The starting design is a 63-residue minibinder that lays its first helix against a largely helical patch of its target, the 3-octaprenyl-4-hydroxybenzoate carboxy-lyase-like C-terminal domain-containing protein from a Betaproteobacteria bacterium.

Target sequence: MFHTVLSGVEVWNAVGFTAEAAIFSAVRGKIPELCAVFLPPGGCGFYEAVVQVKNTRPGIAQDVIRETFNAFRSLQRVVVVDTDVNIFDAVDVDWAITTRFNADTGLLVLPNEEGHILNPVVKTNPDGKGGTVTKIGLDALVPYHEEREKFERVEFKRVDLARYDIRGKPGR

Starting binder sequence: SMREYTQEERNKVYERLFEIVLEGKMDIVEASLDEDGIMHLKLKNVKTGEISTMSVAVEELLQ

Predicted complex (target, then binder):
Amino acid sequence: MFHTVLSGVEVWNAVGFTAEAAIFSAVRGKIPELCAVFLPPGGCGFYEAVVQVKNTRPGIAQDVIRETFNAFRSLQRVVVVDTDVNIFDAVDVDWAITTRFNADTGLLVLPNEEGHILNPVVKTNPDGKGGTVTKIGLDALVPYHEEREKFERVEFKRVDLARYDIRGKPGR
Amino acid sequence: SMREYTQEERNKVYERLFEIVLEGKMDIVEASLDEDGIMHLKLKNVKTGEISTMSVAVEELLQ
Repeated sequence: MFHTVLSGVEVWNAVGFTAEAAIFSAVRGKIPELCAVFLPPGGCGFYEAVVQVKNTRPGIAQDVIRETFNAFRSLQRVVVVDTDVNIFDAVDVDWAITTRFNADTGLLVLPNEEGHILNPVVKTNPDGKGGTVTKIGLDALVPYHEEREKFERVEFKRVDLARYDIRGKPGR
Repeated sequence: SMREYTQEERNKVYERLFEIVLEGKMDIVEASLDEDGIMHLKLKNVKTGEISTMSVAVEELLQ
């Protein structure tokens, strides 16, 4: 009898799958723009959600972040992305974070939240009951009032470095 | 043991579950998936607070 020998994928399928279903149902019930939810393996199926939404109004990412945390309290990080981001591809999500998330305007910080005690970073409460962590949400949507074309994916092409002047910066 | 589901398949399951709970005026308050691919749901009626249970095969939700 195997109690603890399931692979990481099998454990993730058993737990992450049901968490994704519960989050999807709770959030879609309040925010019809919700398209998809994924709890990536890098968050062990518990600690991170990547949430895809239709960007129909200013402030939608903050609403989604709060509702997602309310739906699954084990989360510590929620990332909200546009419909052109493949949420099942960690490289694509990272690209969206680096090109569309500005911490000045897109970072939601939720201090002193209940954390999952199995996560090493969660601080055990002084009474020994449960744990505390600060949670964050990242608004990685194209900013609502900006031109979307500015943020579209660009195909990488070989750069001809021989044309650059080594004394100065390109475009000076 | 359970097969792996693609992300497209998983999203289809979530859409179908949402349709069911929306029609029934229910919230999902607990969910689990057993090794036979049967999802077990604890549901709460949004108006009355009554608790009920439902079991459904993931493969049936994929149709």

Along that helix, binder Q7 meets target F38 and F88, R10 and E15 form salt bridges with target E20 and R28 respectively, and Y14 and F18 both rest against target F24. Target F17 is surrounded by binder Y5, R10, V13, Y14, L33, M39 and V58.

All structures and effects here come from comparing predicted complexes, not from measurement. Each round makes substitutions in the parent, the best binder so far, and they are carried forward only if the variant scores above it.

Round 1 introduces M2I/Y14I/I28S, and the variant scores below the parent. In the parent, Y14 lies against target F17, E20, A21 and F24, hydrogen bonding to E20 and the backbone of F17. Isoleucine has neither the ring nor the hydroxyl. The variant cannot be placed reliably, so this is only a likely cause, and changing M2, beside target N13, or the peripheral I28 may also matter.

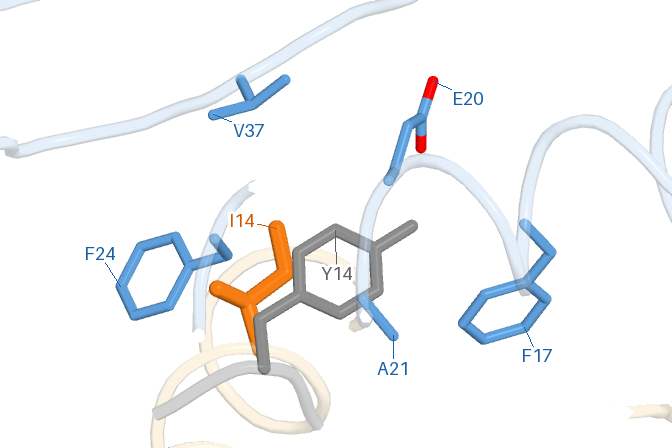
Y14I overlaid on the parent's pose, with the old side chain in gray, the new one in orange, and target F17, E20, A21 and F24 in blue. Dashes in these pictures mark polar contacts in a single prediction; the text counts only contacts that most of the models share.

With S1P/R10E in round 2, computed binding goes down. S1 has no lasting contact, whereas R10 leans on target W12 and F17 and pairs with target E20. No dependable pose emerges, but glutamate would plausibly turn that charge attraction into repulsion.

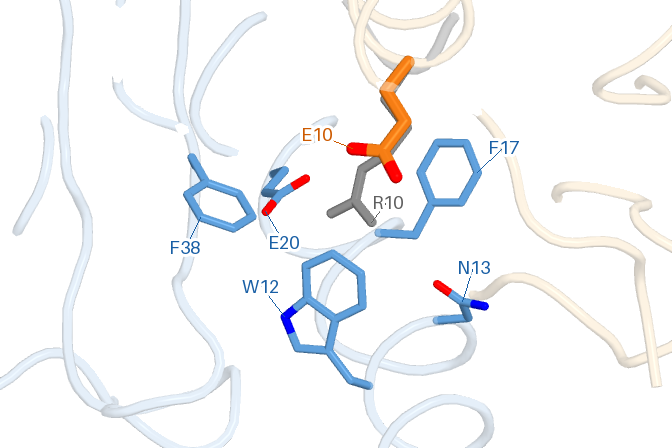
R10E overlaid on the parent's pose, near target W12, F17 and E20.

Round 3 makes N11Q/A31L, and the modelled interface improves greatly. N11 only grazes the target, while glutamine, one methylene longer, hydrogen bonds to the backbone of target C35. On the binder's first strand, leucine extends alanine's contact with target T18 to target A21 and A22, whose small side chains leave room for a larger nonpolar partner. Elsewhere, R10 gains a hydrogen bond to target N13 and Y14 loses its bond to the target F17 backbone. Either substitution could drive the gain, and both are carried forward.

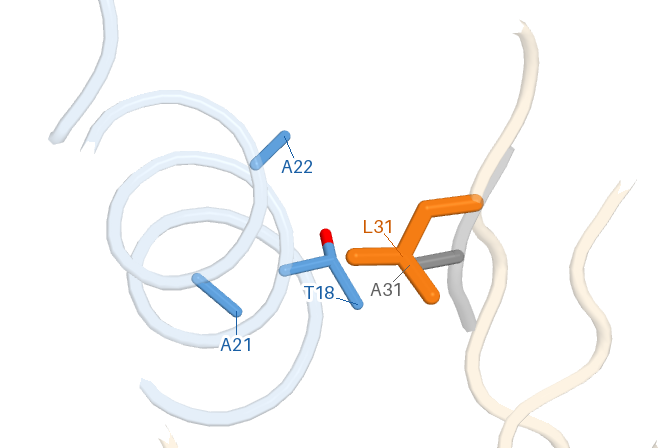
A31L with target T18, A21 and A22.

Y14R/F18L/L33F, in round 4, is strongly disfavored by the calculation. It removes the rings of both Y14 and F18, the latter spanning target F24, S25, R28 and G29, and enlarges L33 beside target F17 and T18. Lost aromatic packing is a reasonable inference, though the variant has no trustworthy pose.

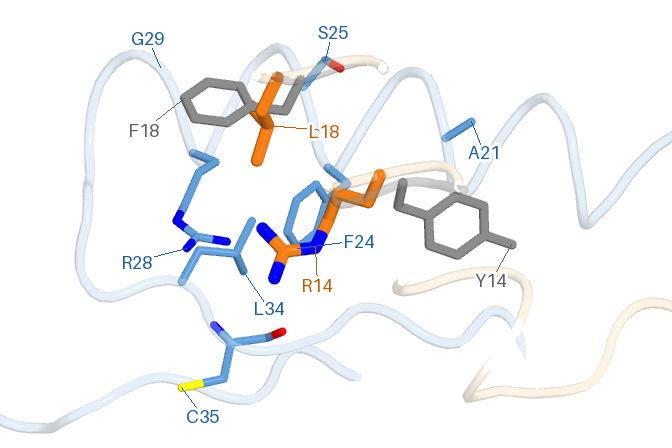
Y14R/F18L overlaid on the parent's pose, near target A21, F24, S25 and R28.

In round 5, S1R/R10H makes the modelled interaction much weaker. Histidine is shorter than arginine and mostly neutral, so it may fail to reproduce the contacts of R10 with target W12, N13 and F17. The new arginine falls at a terminus that is unengaged in the parent, and the binder's placement becomes uncertain.

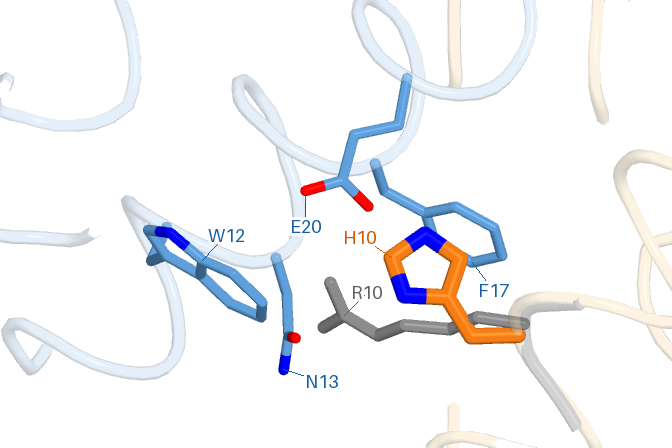
R10H overlaid on the parent's pose, near target W12, N13, F17 and E20.

Round 6 tests F18Y/V58M, which scores far below the parent. Tyrosine adds a hydroxyl to a ring lying close against target S25 and G29, and methionine lengthens a side chain that meets target F17 from the binder's second helix. Either could crowd its site, but the predicted arrangement is too uncertain to tell.

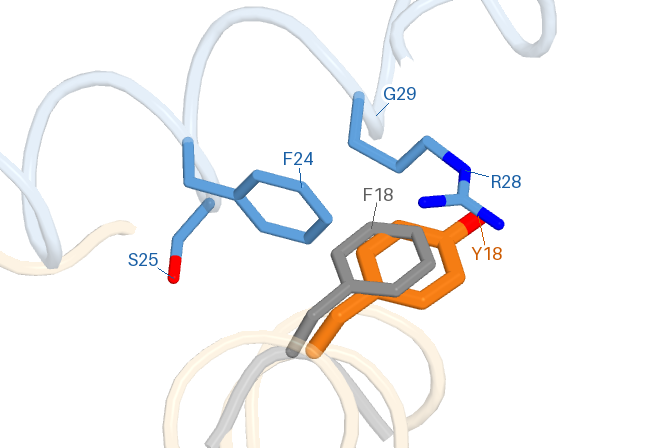
F18Y with target F24, S25, R28 and G29.

L17M/F18L follows in round 7, and computed binding drops sharply. L17 only brushes target A21 and S25, so the more obvious loss is the broad, flat face of F18, which branched leucine cannot match. No reliable complex is available to confirm this.

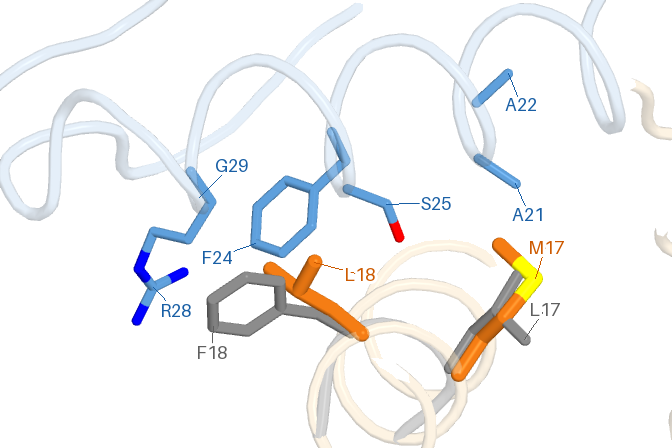
L17M/F18L overlaid on the parent's pose, near target A21, F24, S25 and R28.

Under R3Q/L17D in round 8, the modelled interface deteriorates severely. Both original residues make only glancing contact, R3 with target N13, so lost contacts explain little, and the variant finds no settled pose. Aspartate is charged and a poor helix former, and it may disturb the helix that presents Y14 and F18.

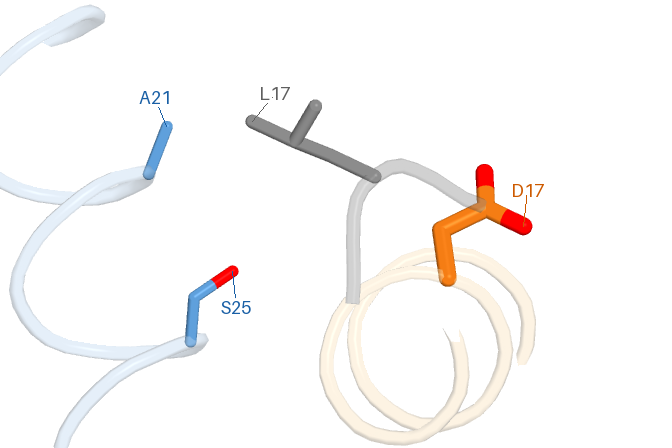
L17D overlaid on the parent's pose, near target A21 and S25.

Round 9 brings E4F/E35I, which the calculation strongly disfavors. Both positions lie in binder loops: phenylalanine meets target V9 just as glutamate does, and position 35 stays unengaged. R3 gains a backbone hydrogen bond with target N13, while L31 loses contact with target A22. These small changes do not account for so large a decline.

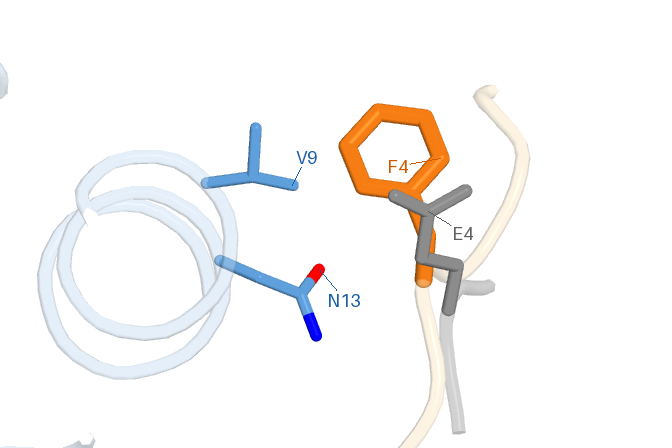
E4F with target V9 and N13.

With L22E/M39F in round 10, the modelled interaction gets stronger. On the binder's second strand, M39 by now only skims target A21, whereas phenylalanine lightly reaches target F17 and T18 as well. E22 comes just within reach of target G29, where leucine has no steady contact. The ring may help fill the space around target F17, although its effect is not isolated. The variant becomes the parent.

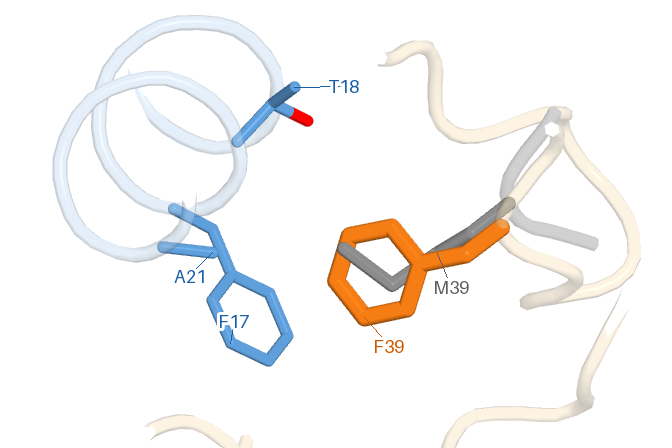
M39F with target F17, T18 and A21.

Round 11 applies E15G/F18Y, and the result scores far below the new parent. Glycine removes the side chain that lies on target F24 and forms the salt bridge with target R28, and it also tends to loosen helices. Without a credible pose, this cannot be separated from the added hydroxyl at position 18.

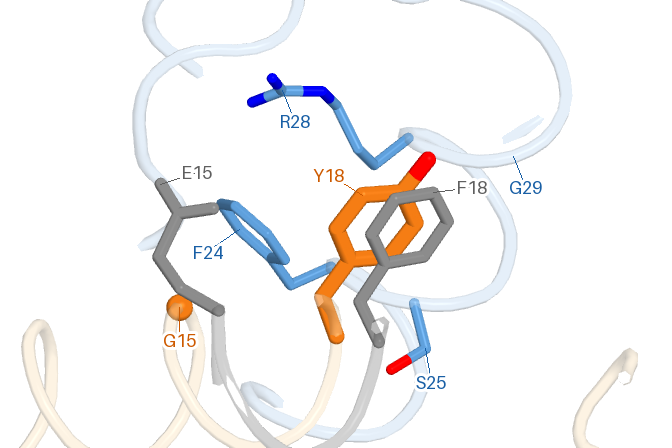
E15G/F18Y with target F24, S25, R28 and G29.

V13M/Y14R, in round 12, sends computed binding steeply down. Compact V13 sits against target F17, where methionine may be too long. Arginine at position 14 could in principle pair with target E20, but no well-defined complex results, suggesting that charge does not readily replace the tyrosine's ring and hydrogen bond.

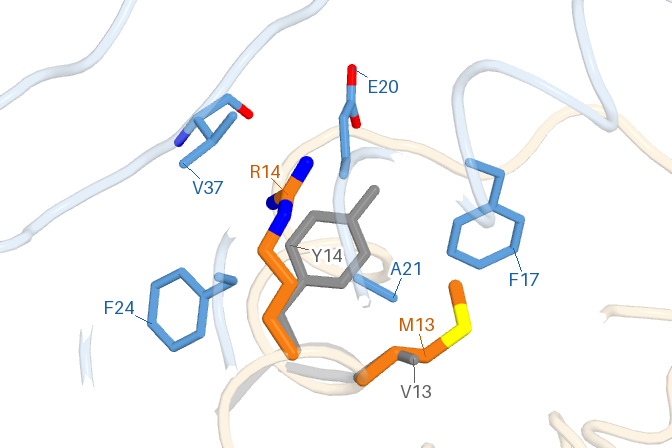
V13M/Y14R overlaid on the parent's pose, near target F17, E20, A21 and F24.

In round 13, F18Y/F39L causes the modelled interface to deteriorate markedly. Y18 still covers target F24, S25, R28 and G29, but the binder shifts, and L39 retains only a faint contact with target T18. The smaller side chain at 39 may be responsible, although every variant carrying F18Y scores far below its parent, which also casts suspicion on the hydroxyl.

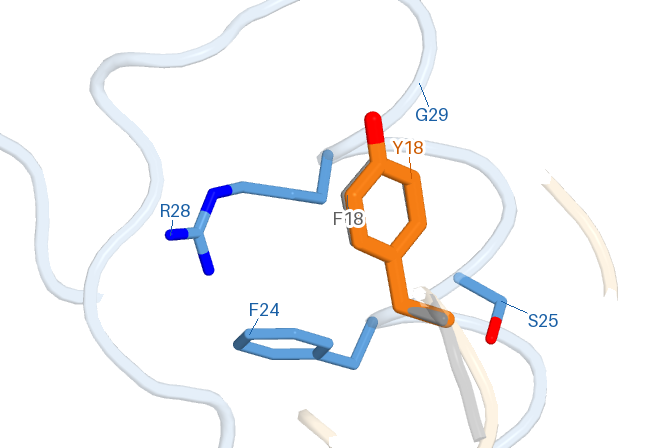
F18Y with target F24, S25, R28 and G29.

Round 14 introduces M2V/R10N, and the modelled interaction becomes far weaker. In this parent, M2 is at the fringe of target F17, and R10 rests on that ring without its earlier polar contacts. The variant's position is unresolved, but asparagine is probably too short to supply the same packing.

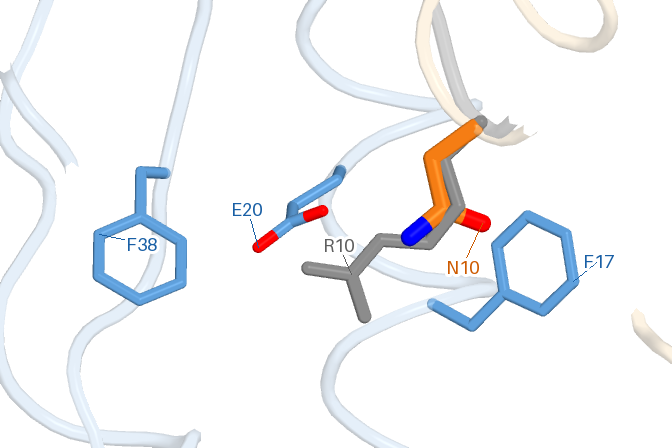
R10N overlaid on the parent's pose, near target F17, E20 and F38.

Q7N/R10A, in round 15, is heavily disfavored by the calculation. Both substitutions shorten side chains near the start of the first helix, where Q7 reaches target F88 and R10 reaches target F17. The binder has no convincing placement, perhaps because that end of the helix loses its support.

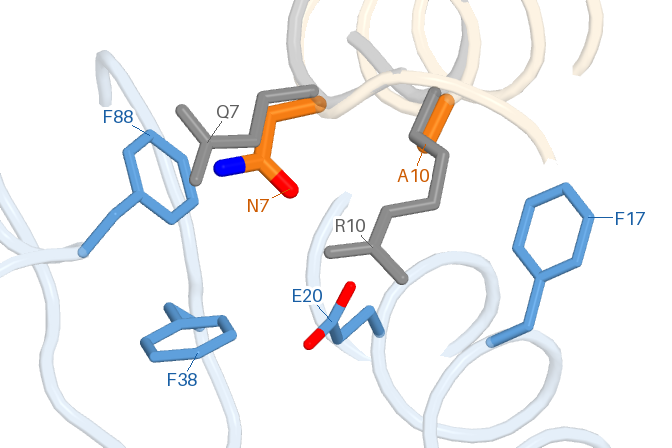
Q7N/R10A overlaid on the parent's pose, near target F17, E20, F38 and F88.

Round 16 makes Q11V/E15V, and computed binding goes down substantially. The binder moves, with V11 meeting target F88 and V15 making no stable contact. The hydrogen bond to the target C35 backbone, the salt bridge with target R28 and the packing of E15 against target F24 all disappear. The new nonpolar contact apparently cannot compensate.

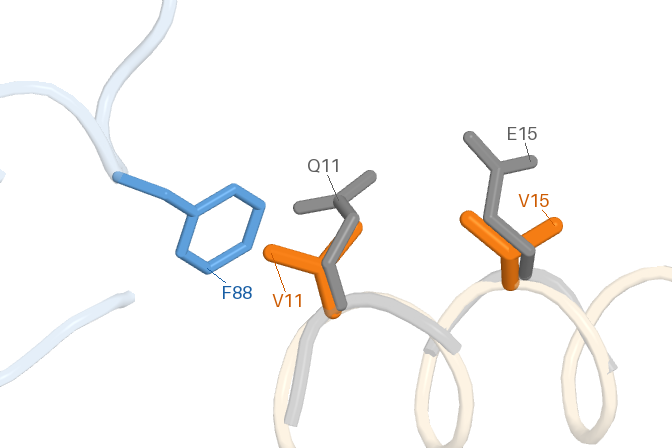
Q11V/E15V near target F88, with the parent overlaid on the variant's pose.

With E4Q/Q7H/L31I in round 17, the modelled interface improves. H7 lies against target F38 as well as F88, whereas the parent's glutamine meets only the latter. Q4 stays in marginal contact with target N13, and I31 touches target T18, A21 and A22 more lightly than leucine does. A histidine ring against aromatic partners is the most visible explanation, but the credit cannot be assigned. All three substitutions pass to the new parent.

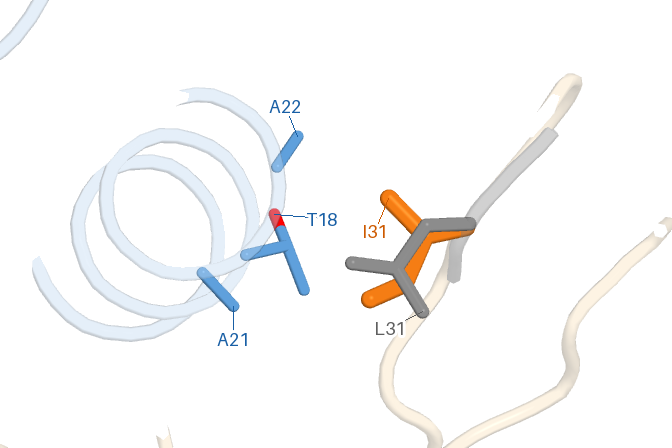
L31I with target T18, A21 and A22.

Round 18 tests R10K/F18L, which scores below the parent. Lysine preserves the contact with target F17, consistent with a long, positively charged side chain suiting position 10. L18 keeps target S25 and R28 but loses target F24 and G29, and the salt bridge from E15 to target R28 is also lost. The contacts therefore point mainly to position 18.

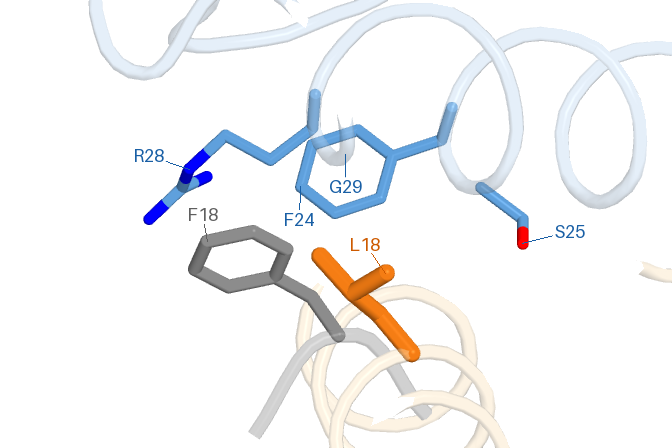
F18L with target F24, S25, R28 and G29.

In round 19, R10N/V58M leaves the modelled interaction much weaker. R10 and V58 both border target F17, and shortening one while lengthening the other may spoil the fit around that ring. The variant cannot be positioned with confidence, so their separate roles remain open.

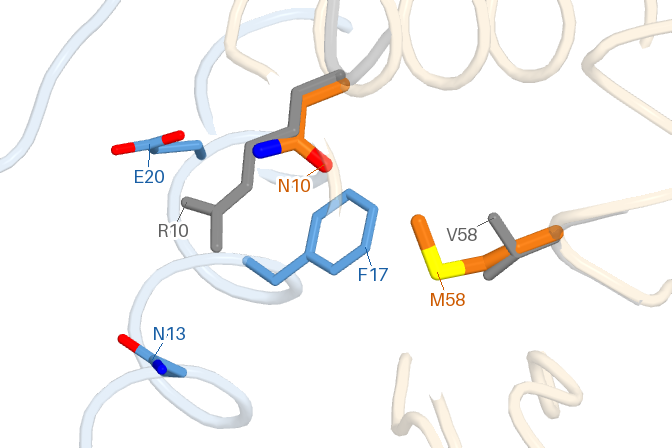
R10N/V58M overlaid on the parent's pose, near target N13, F17 and E20.

The best design overall is the round 17 variant, which differs from the start by E4Q/Q7H/N11Q/L22E/A31I/M39F. It scores far above the starting design, and its interface is predicted with confidence.

Final binder sequence: SMRQYTHEERQKVYERLFEIVEEGKMDIVEISLDEDGIFHLKLKNVKTGEISTMSVAVEELLQ

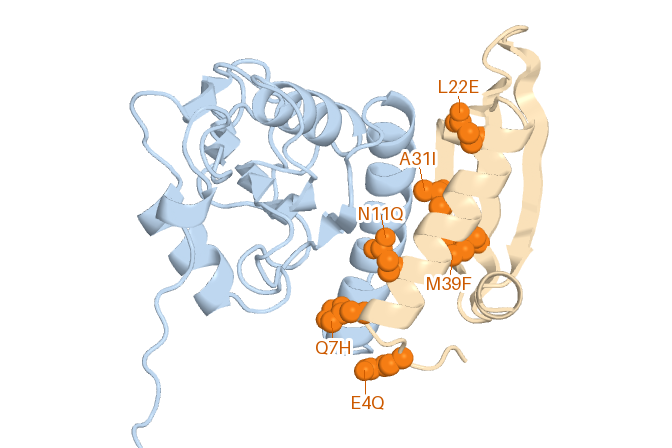
The final complex, with the target in pale blue, the binder in pale orange and side chains that differ from the start as orange spheres.

For this target, the predictions favor a binder that encloses target F17 and lays aromatic rings along the surface around target F24. Binder Y5, R10, V13, Y14, L33, F39 and V58 form the enclosure, with F39 settling against target F17 and T18 in the final model. The preferred helix carries a long, positive side chain at 10, tyrosine at 14 to hydrogen bond with target E20, and phenylalanine at 18. Around this core, the favored designs use histidine at 7 against target F38 and F88, glutamine at 11 to reach the target C35 backbone, glutamate at 15 to pair with target R28, and a branched nonpolar residue at 31.

The calculation disfavors variants with short or acidic residues at binder position 10, no ring at 14, leucine or tyrosine at 18, glycine or valine at 15, aspartate at 17, or methionine in place of the valines bordering target F17. Because every round combines substitutions, these preferences are inferences, best supported where they recur, at positions 10, 14 and 18.